The target is a Dopa 4,5-dioxygenase family protein from Alphaproteobacteria: MACFSDYHAHVYFDPSETEEAGALCMRMRDELGVAMGRVHARPVGPHPRGSCQMTIPADRIGAAIAWMMENRGHFTIFCHGNSGNDLDDHTRHVMWLGDSEALNLAQFGSNQSKM

The starting antibody Fv, with its heavy (H:) and light (L:) chains each numbered sequentially, is: VH: QVQLQESGPGLVKPSETLSLTCTVSGGSISSGSSTWGWIRQPPGKGLEWIGSIFVTGIAYYNPSLKSRVTISVDTSKNQFSLKMNSMTAADTAVYYCARLTYIFDVATLTSSGDPFAYWGQGTLVTVSS VL: QSALTQPPSVSGAPGQRVAISCTGSSADINEDTDVHWYQQLPRTAPKLLIYGDDKRASGVPDRFSGSQSGTSASLVITGLQPEDEADYFCQSLELRRHRAVFGTGTKVTVL

A model of the two together, with the target as the first chain:
């Protein structure tokens, strides 16, 4: 029984990389059939740089991890499970492809909804 | 240019299953950044999204209909299909198939989600004894 | 699933400005939501008018404009023309869940 309802993968990028990051996320969406959020060129929510969220169903997480390992290139990807507890999901239930980065966690102390 | 055409029965008896097919012509269902959707409109009423499917077979559904709807794709026939179980009079509507198109605007560095950019003509489905 | 809320009707004289609101919950309209607008003439399929909140589809006159703020979106028609008399639907696409919701629709009447 999976303890996460689904997963998020956030592709992080600098402003000059926005087009390339968007293209990567569209390939992932089209090849795996996973939902793709907006391409945010500036930090939103807890994220330290520009980001784009991919939402990965629990039964696709294995294929998605393999895809990201093979295809992410230089992009850092912050992946986490969704348990219903935003702070745990951004601190404990995490996986980094590439070097980890500091997140802005202050909003989770203010009882905010997940981002 | 891409065209979509709905086909299927115009009359369905209560409690039976509706089965509709959308045939795509003028382009491949497998090409590009597109997903494929079904929308309905009861006569004189508004539009209701039923669901959408990626050519990989992953479908997303209106939660209020999910329990009785299945959308599928057959790339060899360039078609996608709708099955809706347990039809009632409330399901009488014009049913449309449509192509959702993802757009990334490089000039503004913004993305746009998948608007329903191409629509079929629609087919009326009446649920009656 | 609740439809997005739109006024049932708006009206204006030729040349005037009309605005159509579209309001949803934060689950349906948020910072990862695009709002699209469709025009529907009688007995025809809807036609894409505005996509991605504020971008006009090909061939749409610049008197049509769209915007989104918070959990609401707006379609504005300036310089109202007789041919603008139609039904108008907003549609959210909440991108993180790939969930679409149509609005209740607004009939625009040109007086």

All structures and binding effects described here are computed predictions, not measurements.

## Trial 1

The substitution is H:tyrosine 102 to glutamate, in CDR-H3, where the tyrosine rests against target Met26, Arg29 and Met36. With glutamate in place, the binder is predicted to bind worse than the starting design, which remains the current lead. H:Glu102 forms a salt bridge with target Arg29, but H:Asp114 loses its own, and the methionine contacts disappear. The substitution probably sacrifices hydrophobic packing merely to exchange one ion pair for another.

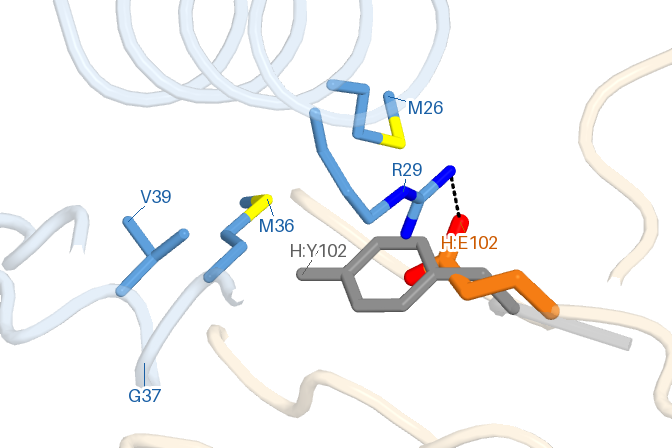
H:tyrosine 102 (gray) to glutamate (orange), with target Met26, Arg29 and Met36 (blue). Only one of the repeated predictions is pictured each time, with dashes for its possible hydrogen bonds; the discussion ignores those that don't recur across predictions.

## Trial 2

L:glutamate 31 to isoleucine alters a CDR-L1 residue whose backbone hydrogen-bonds to target Arg38. Predicted binding comes out stronger than for the current lead, and the substitution is carried forward. L:Ile31 keeps the backbone bond and adds packing against target His40 and Val44, which likely offer a suitable surface for its nonpolar side chain.

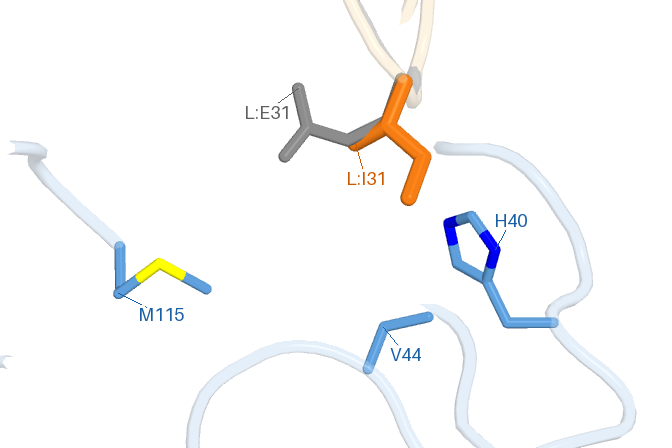
L:glutamate 31 to isoleucine, with target His40, Val44 and Met115.

## Trial 3

This trial combines H:serine 34 to glycine, H:isoleucine 58 to arginine and H:aspartate 114 to glutamate, one in each heavy-chain CDR. The serine grazes target Arg29, the aspartate forms a salt bridge with it, and the isoleucine lies against target Gly33 and Arg60. Compared with the current lead, the set produces looser predicted binding and is dropped. H:Arg58 contacts target Gly33 and Pro57 and pairs with Asp59, while H:Gly34 only brushes target Asp30. H:Glu114 loses the bridge to target Arg29, which may outweigh the new pairing.

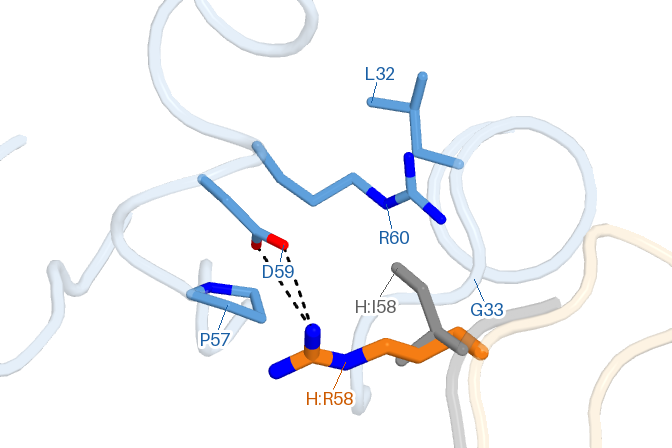
H:isoleucine 58 to arginine, with target Gly33, Pro57, Asp59 and Arg60.

## Trial 4

H:threonine 35 to isoleucine, in CDR-H1, accompanies L:arginine 96 to phenylalanine, in CDR-L3. The threonine hardly reaches target Arg29; the arginine contacts target Gln53 and hydrogen-bonds through its backbone to Thr55. With both in place, the binder is predicted to bind far worse, and neither is kept. H:Ile35 now packs against target Arg29 in place of H:Tyr102, and L:Phe96 retains only a faint contact with target Thr55. Contacts also shift in other loops, suggesting that the whole binder sits less favorably.

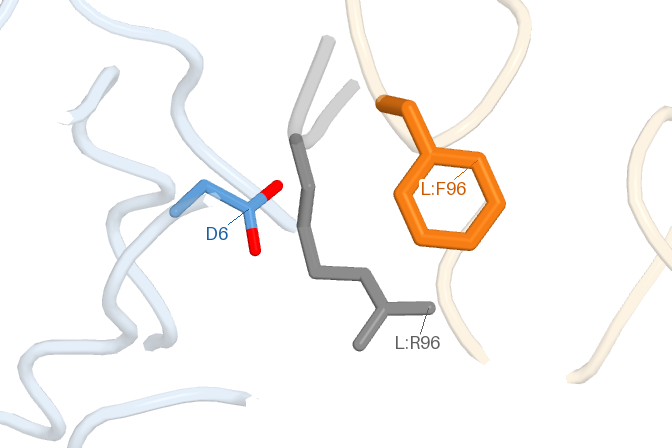
L:arginine 96 to phenylalanine, with target Asp6 and the earlier binder superimposed on the new pose.

## Trial 5

The substitutions are H:serine 33 to methionine (CDR-H1), H:threonine 56 to serine (CDR-H2) and L:aspartate 34 to glutamate (CDR-L1). H:Ser33 hydrogen-bonds to target Arg29 and Asp30, H:Thr56 skims target Asp30 through Gly33, and L:Asp34 pairs with target Arg38. Modelled binding comes out far weaker, so the current lead stands. L:Glu34 preserves the salt bridge, and H:Ser56 bonds to target Gly33 and Arg60. However, H:Met33 trades its hydrogen bonds for contact with target Met26, and H:Tyr60 releases the target backbone at Gly33 and Ala35. These polar losses may contribute.

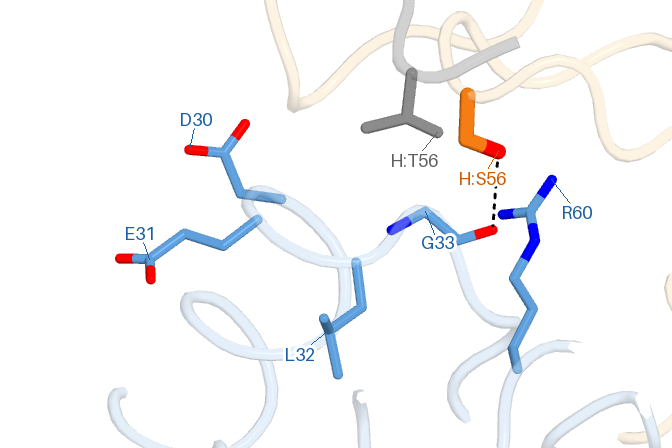
H:threonine 56 to serine, with target Asp30 through Gly33 and Arg60.

## Trial 6

H:tyrosine 102 to asparagine puts a small neutral amide where the ring meets target Met26, Arg29 and Met36. Relative to the current lead, it produces looser computed binding and is discarded. H:Asn102 touches and hydrogen-bonds to target Arg29 but reaches neither methionine. As with glutamate, a polar contact seems a poor replacement for broad aromatic packing.

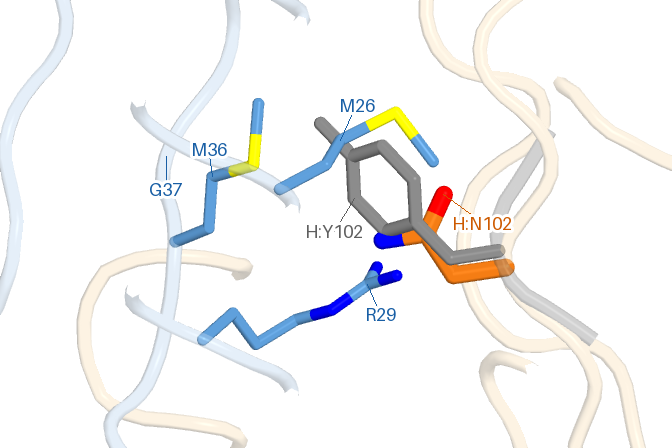
H:tyrosine 102 to asparagine, with target Met26, Arg29 and Met36.

## Trial 7

H:serine 33 to threonine adds a methyl group to a residue that bonds to target Arg29 through its backbone and to Asp30 through its hydroxyl. With threonine in place, the binder is expected to bind worse, and serine stays. H:Thr33 keeps the backbone bond but rests against target Asp30 without a hydrogen bond. The extra bulk may hinder a close polar approach to this helix.

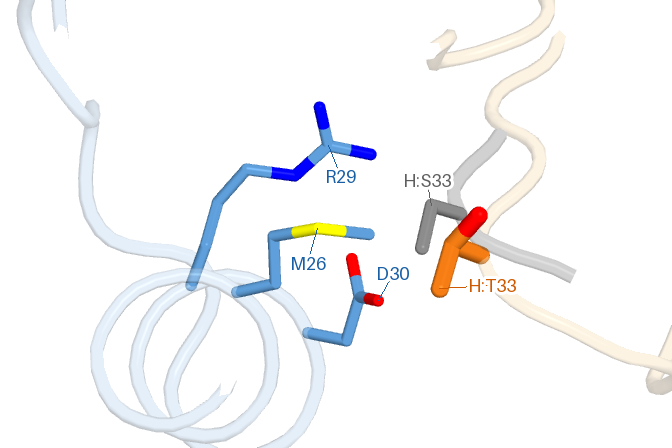
H:serine 33 to threonine, with target Met26, Arg29 and Asp30.

## Trial 8

H:tyrosine 102 to histidine is combined with L:isoleucine 31 to glycine and, in CDR-L3, L:leucine 95 to isoleucine. On the target, the tyrosine covers Met26, Arg29 and Met36, L:Ile31 engages Arg38, His40 and Val44, and the leucine meets Gly37 and Arg38. Predicted binding comes out far weaker than for the current lead, which is retained. H:His102 keeps only the methionine contacts, L:Gly31 and L:Ile95 scarcely reach the target, and L:Asp32 loses a bond to the backbone of target Arg38. A loosened light-chain grip is a plausible cause, though no substitution is isolated.

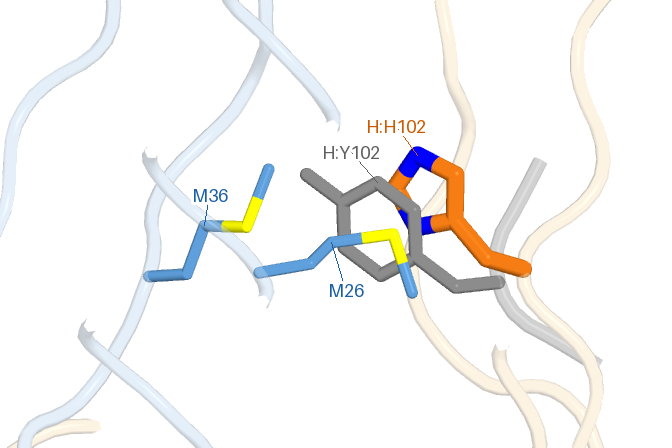
H:tyrosine 102 to histidine, with target Met26 and Met36 and the earlier binder superimposed on the new pose.

## Trial 9

H:phenylalanine 54 to aspartate, in CDR-H2, is paired with L:arginine 96 to tyrosine. The phenylalanine lies against target Arg29 and Gly33, and the arginine engages target Gln53 and Thr55. The pair produces much looser predicted binding than the current lead and is dropped. No reliable bound arrangement emerges, so the new contacts are unknown. Placing a charge at an aromatic packing site could be costly, but either substitution may be responsible.

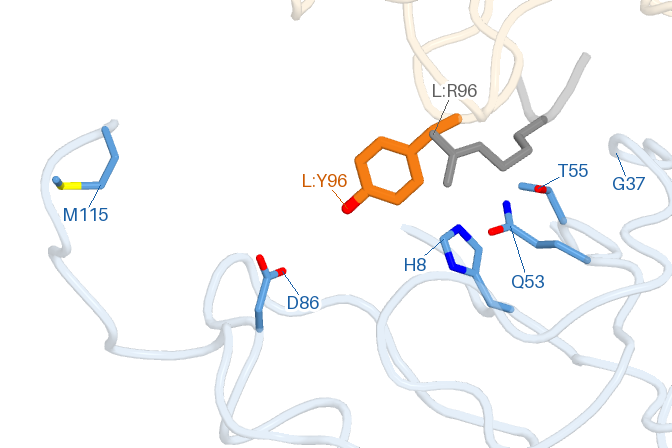
L:arginine 96 to tyrosine, with target His8, Gln53 and Thr55.

## Trial 10

The substitutions are H:serine 33 to glycine, H:threonine 56 to asparagine and L:isoleucine 31 back to glutamate. The serine bonds to target Arg29 and Asp30, the threonine skims target Asp30 through Gly33, and the isoleucine engages target Arg38, His40 and Val44. With all three in place, the binder is predicted to bind better and becomes the current lead.

The H:Gly33 backbone bonds to target Arg29 and Asp30, H:Asn56 to the backbone of target Glu31, and the L:Glu31 backbone to target His40. H:Tyr60 and H:Ser111 gain bonds to target Arg60 and Val39, respectively, although some contacts with target Ala35, Gly37 and Arg38 lapse. The new hydrogen bonds may together outweigh the lost isoleucine packing; the reversion itself need not be helpful.

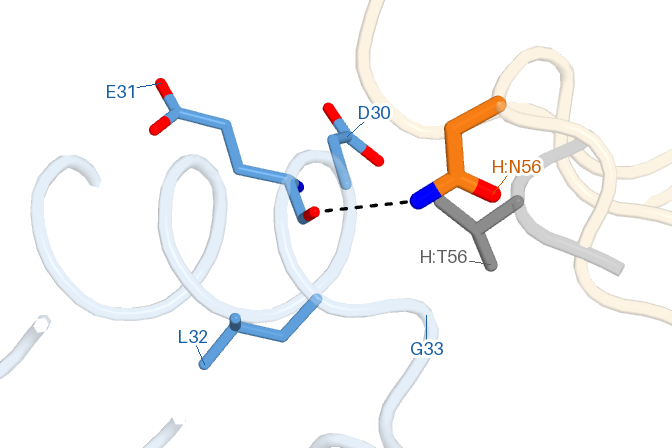
H:threonine 56 to asparagine, with target Asp30, Glu31, Leu32 and Gly33.

## Trial 11

H:glycine 32 to asparagine changes a CDR-H1 residue in marginal contact with target Asp30. Computed binding comes out far weaker than for the current lead, and glycine stays. H:Asn32 makes the same marginal contact, so local interactions do not explain the result. Light-chain contacts shift, including loss of a backbone bond between L:Asp32 and target Arg38. Glycine may permit a loop shape that helps seat the whole binder.

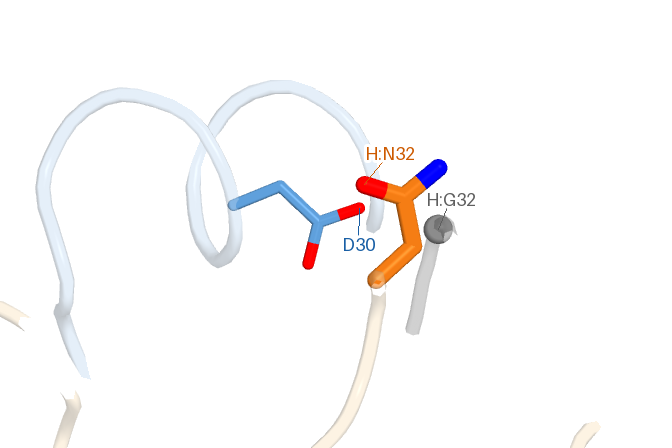
H:glycine 32 to asparagine, with target Asp30.

## Trial 12

L:threonine 33 to tyrosine, in CDR-L1, accompanies L:leucine 95 to methionine. The threonine backbone bonds to target Arg38, and the leucine now rests on target Ala35. Compared with the current lead, the pair produces far looser predicted binding and is set aside. The complex cannot be modelled with confidence, so crowding by the longer side chains is only a conjecture.

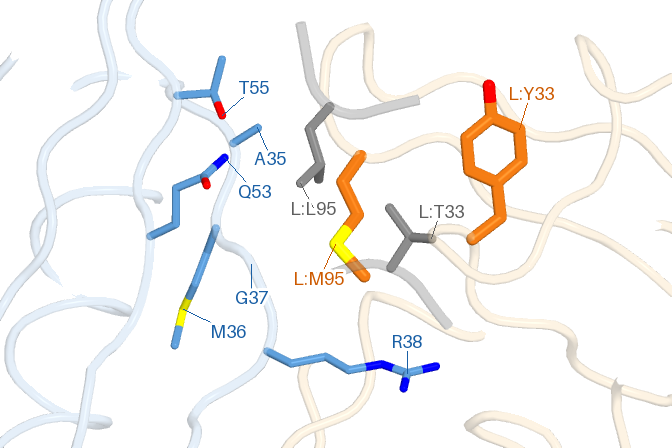
L:leucine 95 to methionine and L:threonine 33 to tyrosine, with target Ala35 through Arg38.

## Trial 13

This trial combines H:threonine 35 to serine, H:asparagine 56 to threonine and, in CDR-H3, H:valine 106 to threonine. The outgoing residues respectively graze target Arg29, bond to the backbone of target Glu31 and lean on target Glu19. With these substitutions, the binder is expected to bind worse, and none is kept. H:Ser35 and H:Thr106 reproduce the earlier contacts, whereas H:Thr56 loses the hydrogen bond. That loss is the likeliest explanation, although it is not tested alone.

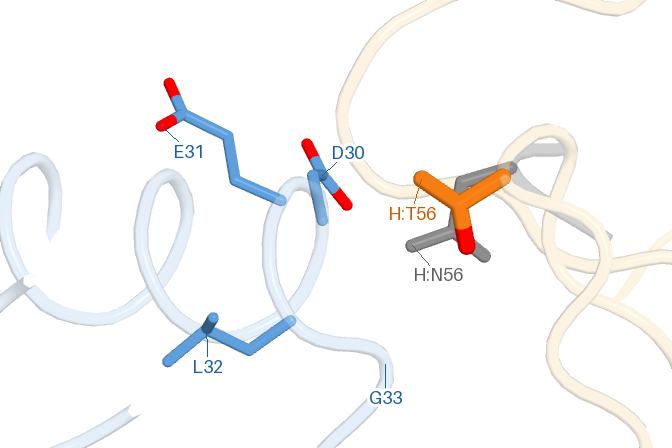
H:asparagine 56 to threonine, with target Asp30, Glu31, Leu32 and Gly33.

## Trial 14

CDR-H2 receives H:phenylalanine 54 to methionine, H:asparagine 56 to phenylalanine and H:isoleucine 58 to valine. H:Phe54 covers target Arg29, Asp30 and Gly33, H:Asn56 bonds to target Glu31, and H:Ile58 meets target Gly33 and Arg60. Predicted binding comes out much weaker, leaving the current lead unchanged. The variant's placement is too uncertain to assign contacts. Reshaping the packing residues while removing an amide may spoil the fit around the end of the target helix.

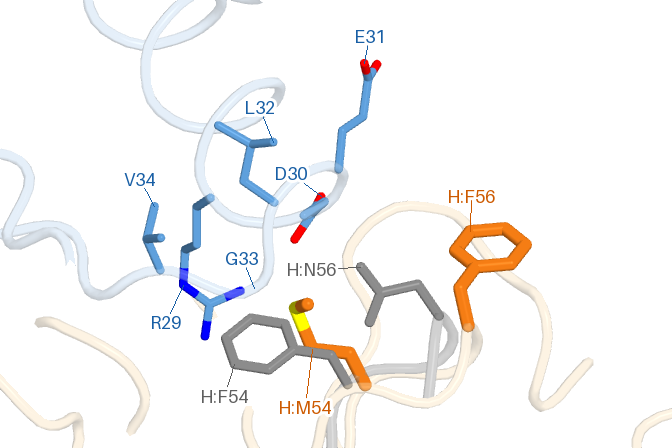
H:asparagine 56 to phenylalanine and H:phenylalanine 54 to methionine, superimposed on the earlier design's pose, with target Arg29 through Val34.

## Trial 15

The substitutions are H:tyrosine 60 to serine (CDR-H2), H:phenylalanine 104 to glutamine (CDR-H3) and L:arginine 96 to asparagine. The tyrosine bonds to target Gly33 and Arg60, the phenylalanine covers target Thr18, Glu19 and Val39, and the arginine touches target Asp6. The set produces far looser computed binding than the current lead and is discarded. No dependable structure results, but shortening large side chains at separate sites probably removes too much contact surface.

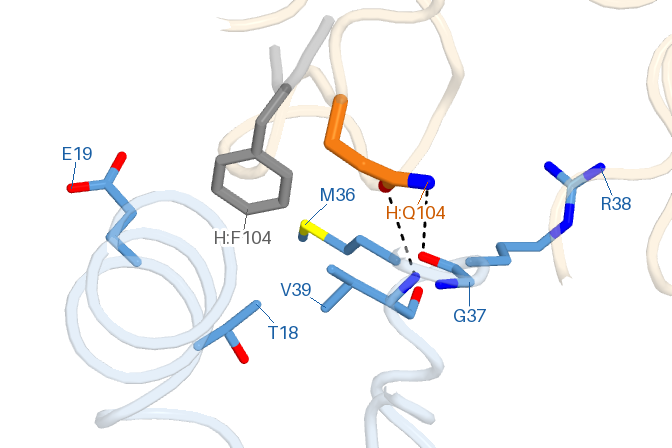
H:phenylalanine 104 to glutamine, with target Thr18, Glu19 and Val39.

## Trial 16

H:valine 106 to threonine is paired with L:aspartate 28 to asparagine, in CDR-L1. The valine rests against target Glu19, and the aspartate has no consistent target contact. With both in place, the binder is predicted to bind better, and both are carried forward. H:Thr106 still meets target Glu19, and L:Asn28 still lacks a stable partner, so direct contacts do not explain the gain. CDR-L3 may settle more closely: L:Leu95, L:Arg96 and L:His98 gain packing against target Gly37, Asn82 and Val34, respectively, although L:Arg96 stops packing against target Asp6. Neither substitution can be credited alone.

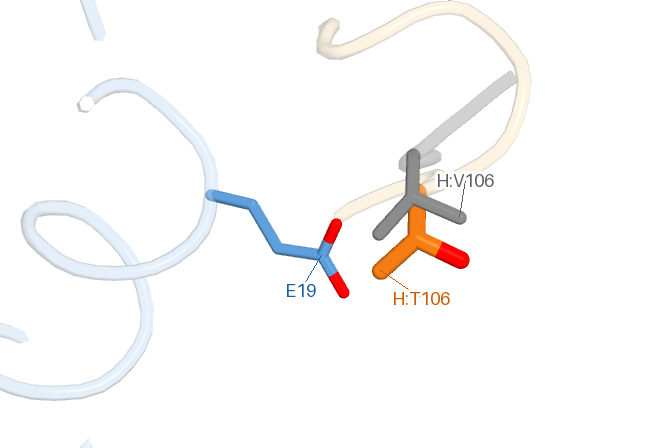
H:valine 106 to threonine, with target Glu19.

## Final design

The design from trial 16 is the best overall and is predicted to bind far better than the start. It differs from the start by H:Gly33, H:Asn56, H:Thr106 and L:Asn28, and its interface is modelled with confidence.

Its sequence is: VH: QVQLQESGPGLVKPSETLSLTCTVSGGSISSGGSTWGWIRQPPGKGLEWIGSIFVNGIAYYNPSLKSRVTISVDTSKNQFSLKMNSMTAADTAVYYCARLTYIFDTATLTSSGDPFAYWGQGTLVTVSS VL: QSALTQPPSVSGAPGQRVAISCTGSSANINEDTDVHWYQQLPRTAPKLLIYGDDKRASGVPDRFSGSQSGTSASLVITGLQPEDEADYFCQSLELRRHRAVFGTGTKVTVL

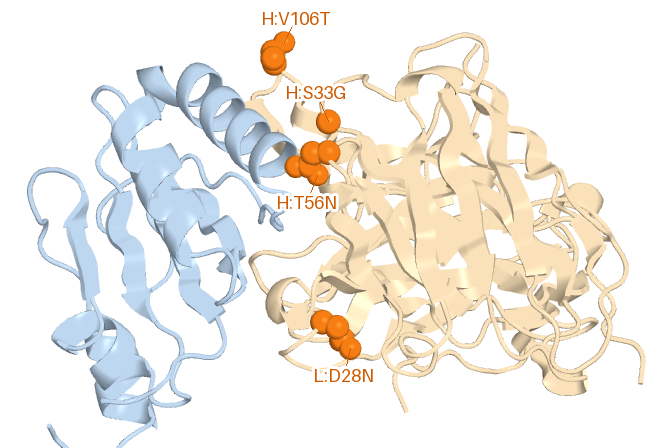
The final complex, with the target in pale blue, the binder in pale orange and side chains that differ from the start as orange spheres.

## What the predictions favor

Around target Met26, Arg29 and Met36, the predictions favor a broad aromatic side chain at H:102, with H:Asp114 supplying the counter-charge to the arginine. Near target Asp30 and Glu31, they favor glycine at H:32, a very small residue at H:33 and, on evidence from combined substitutions, a hydrogen-bonding amide at H:56. H:Phe54 and H:Ile58 provide nonpolar packing around target Gly33, H:Tyr60 adds hydrogen bonds there, and the H:Phe104 ring covers target Thr18, Glu19 and Val39.

The light chain holds target Arg38 through the acidic L:Asp34 and L:Asp53 and the backbone of L:31 to L:33. L:Leu95, L:Arg96 and L:His98 extend the interface across target Ala35 and Thr55, with the arginine pairing with target Asp6.

The clearest things to avoid are nonaromatic polar residues at H:102 and added bulk at H:32 or H:33. Every variant replacing H:Phe54, L:Leu95 or L:Arg96 is also predicted to bind far worse, although each carries other substitutions that may share the blame.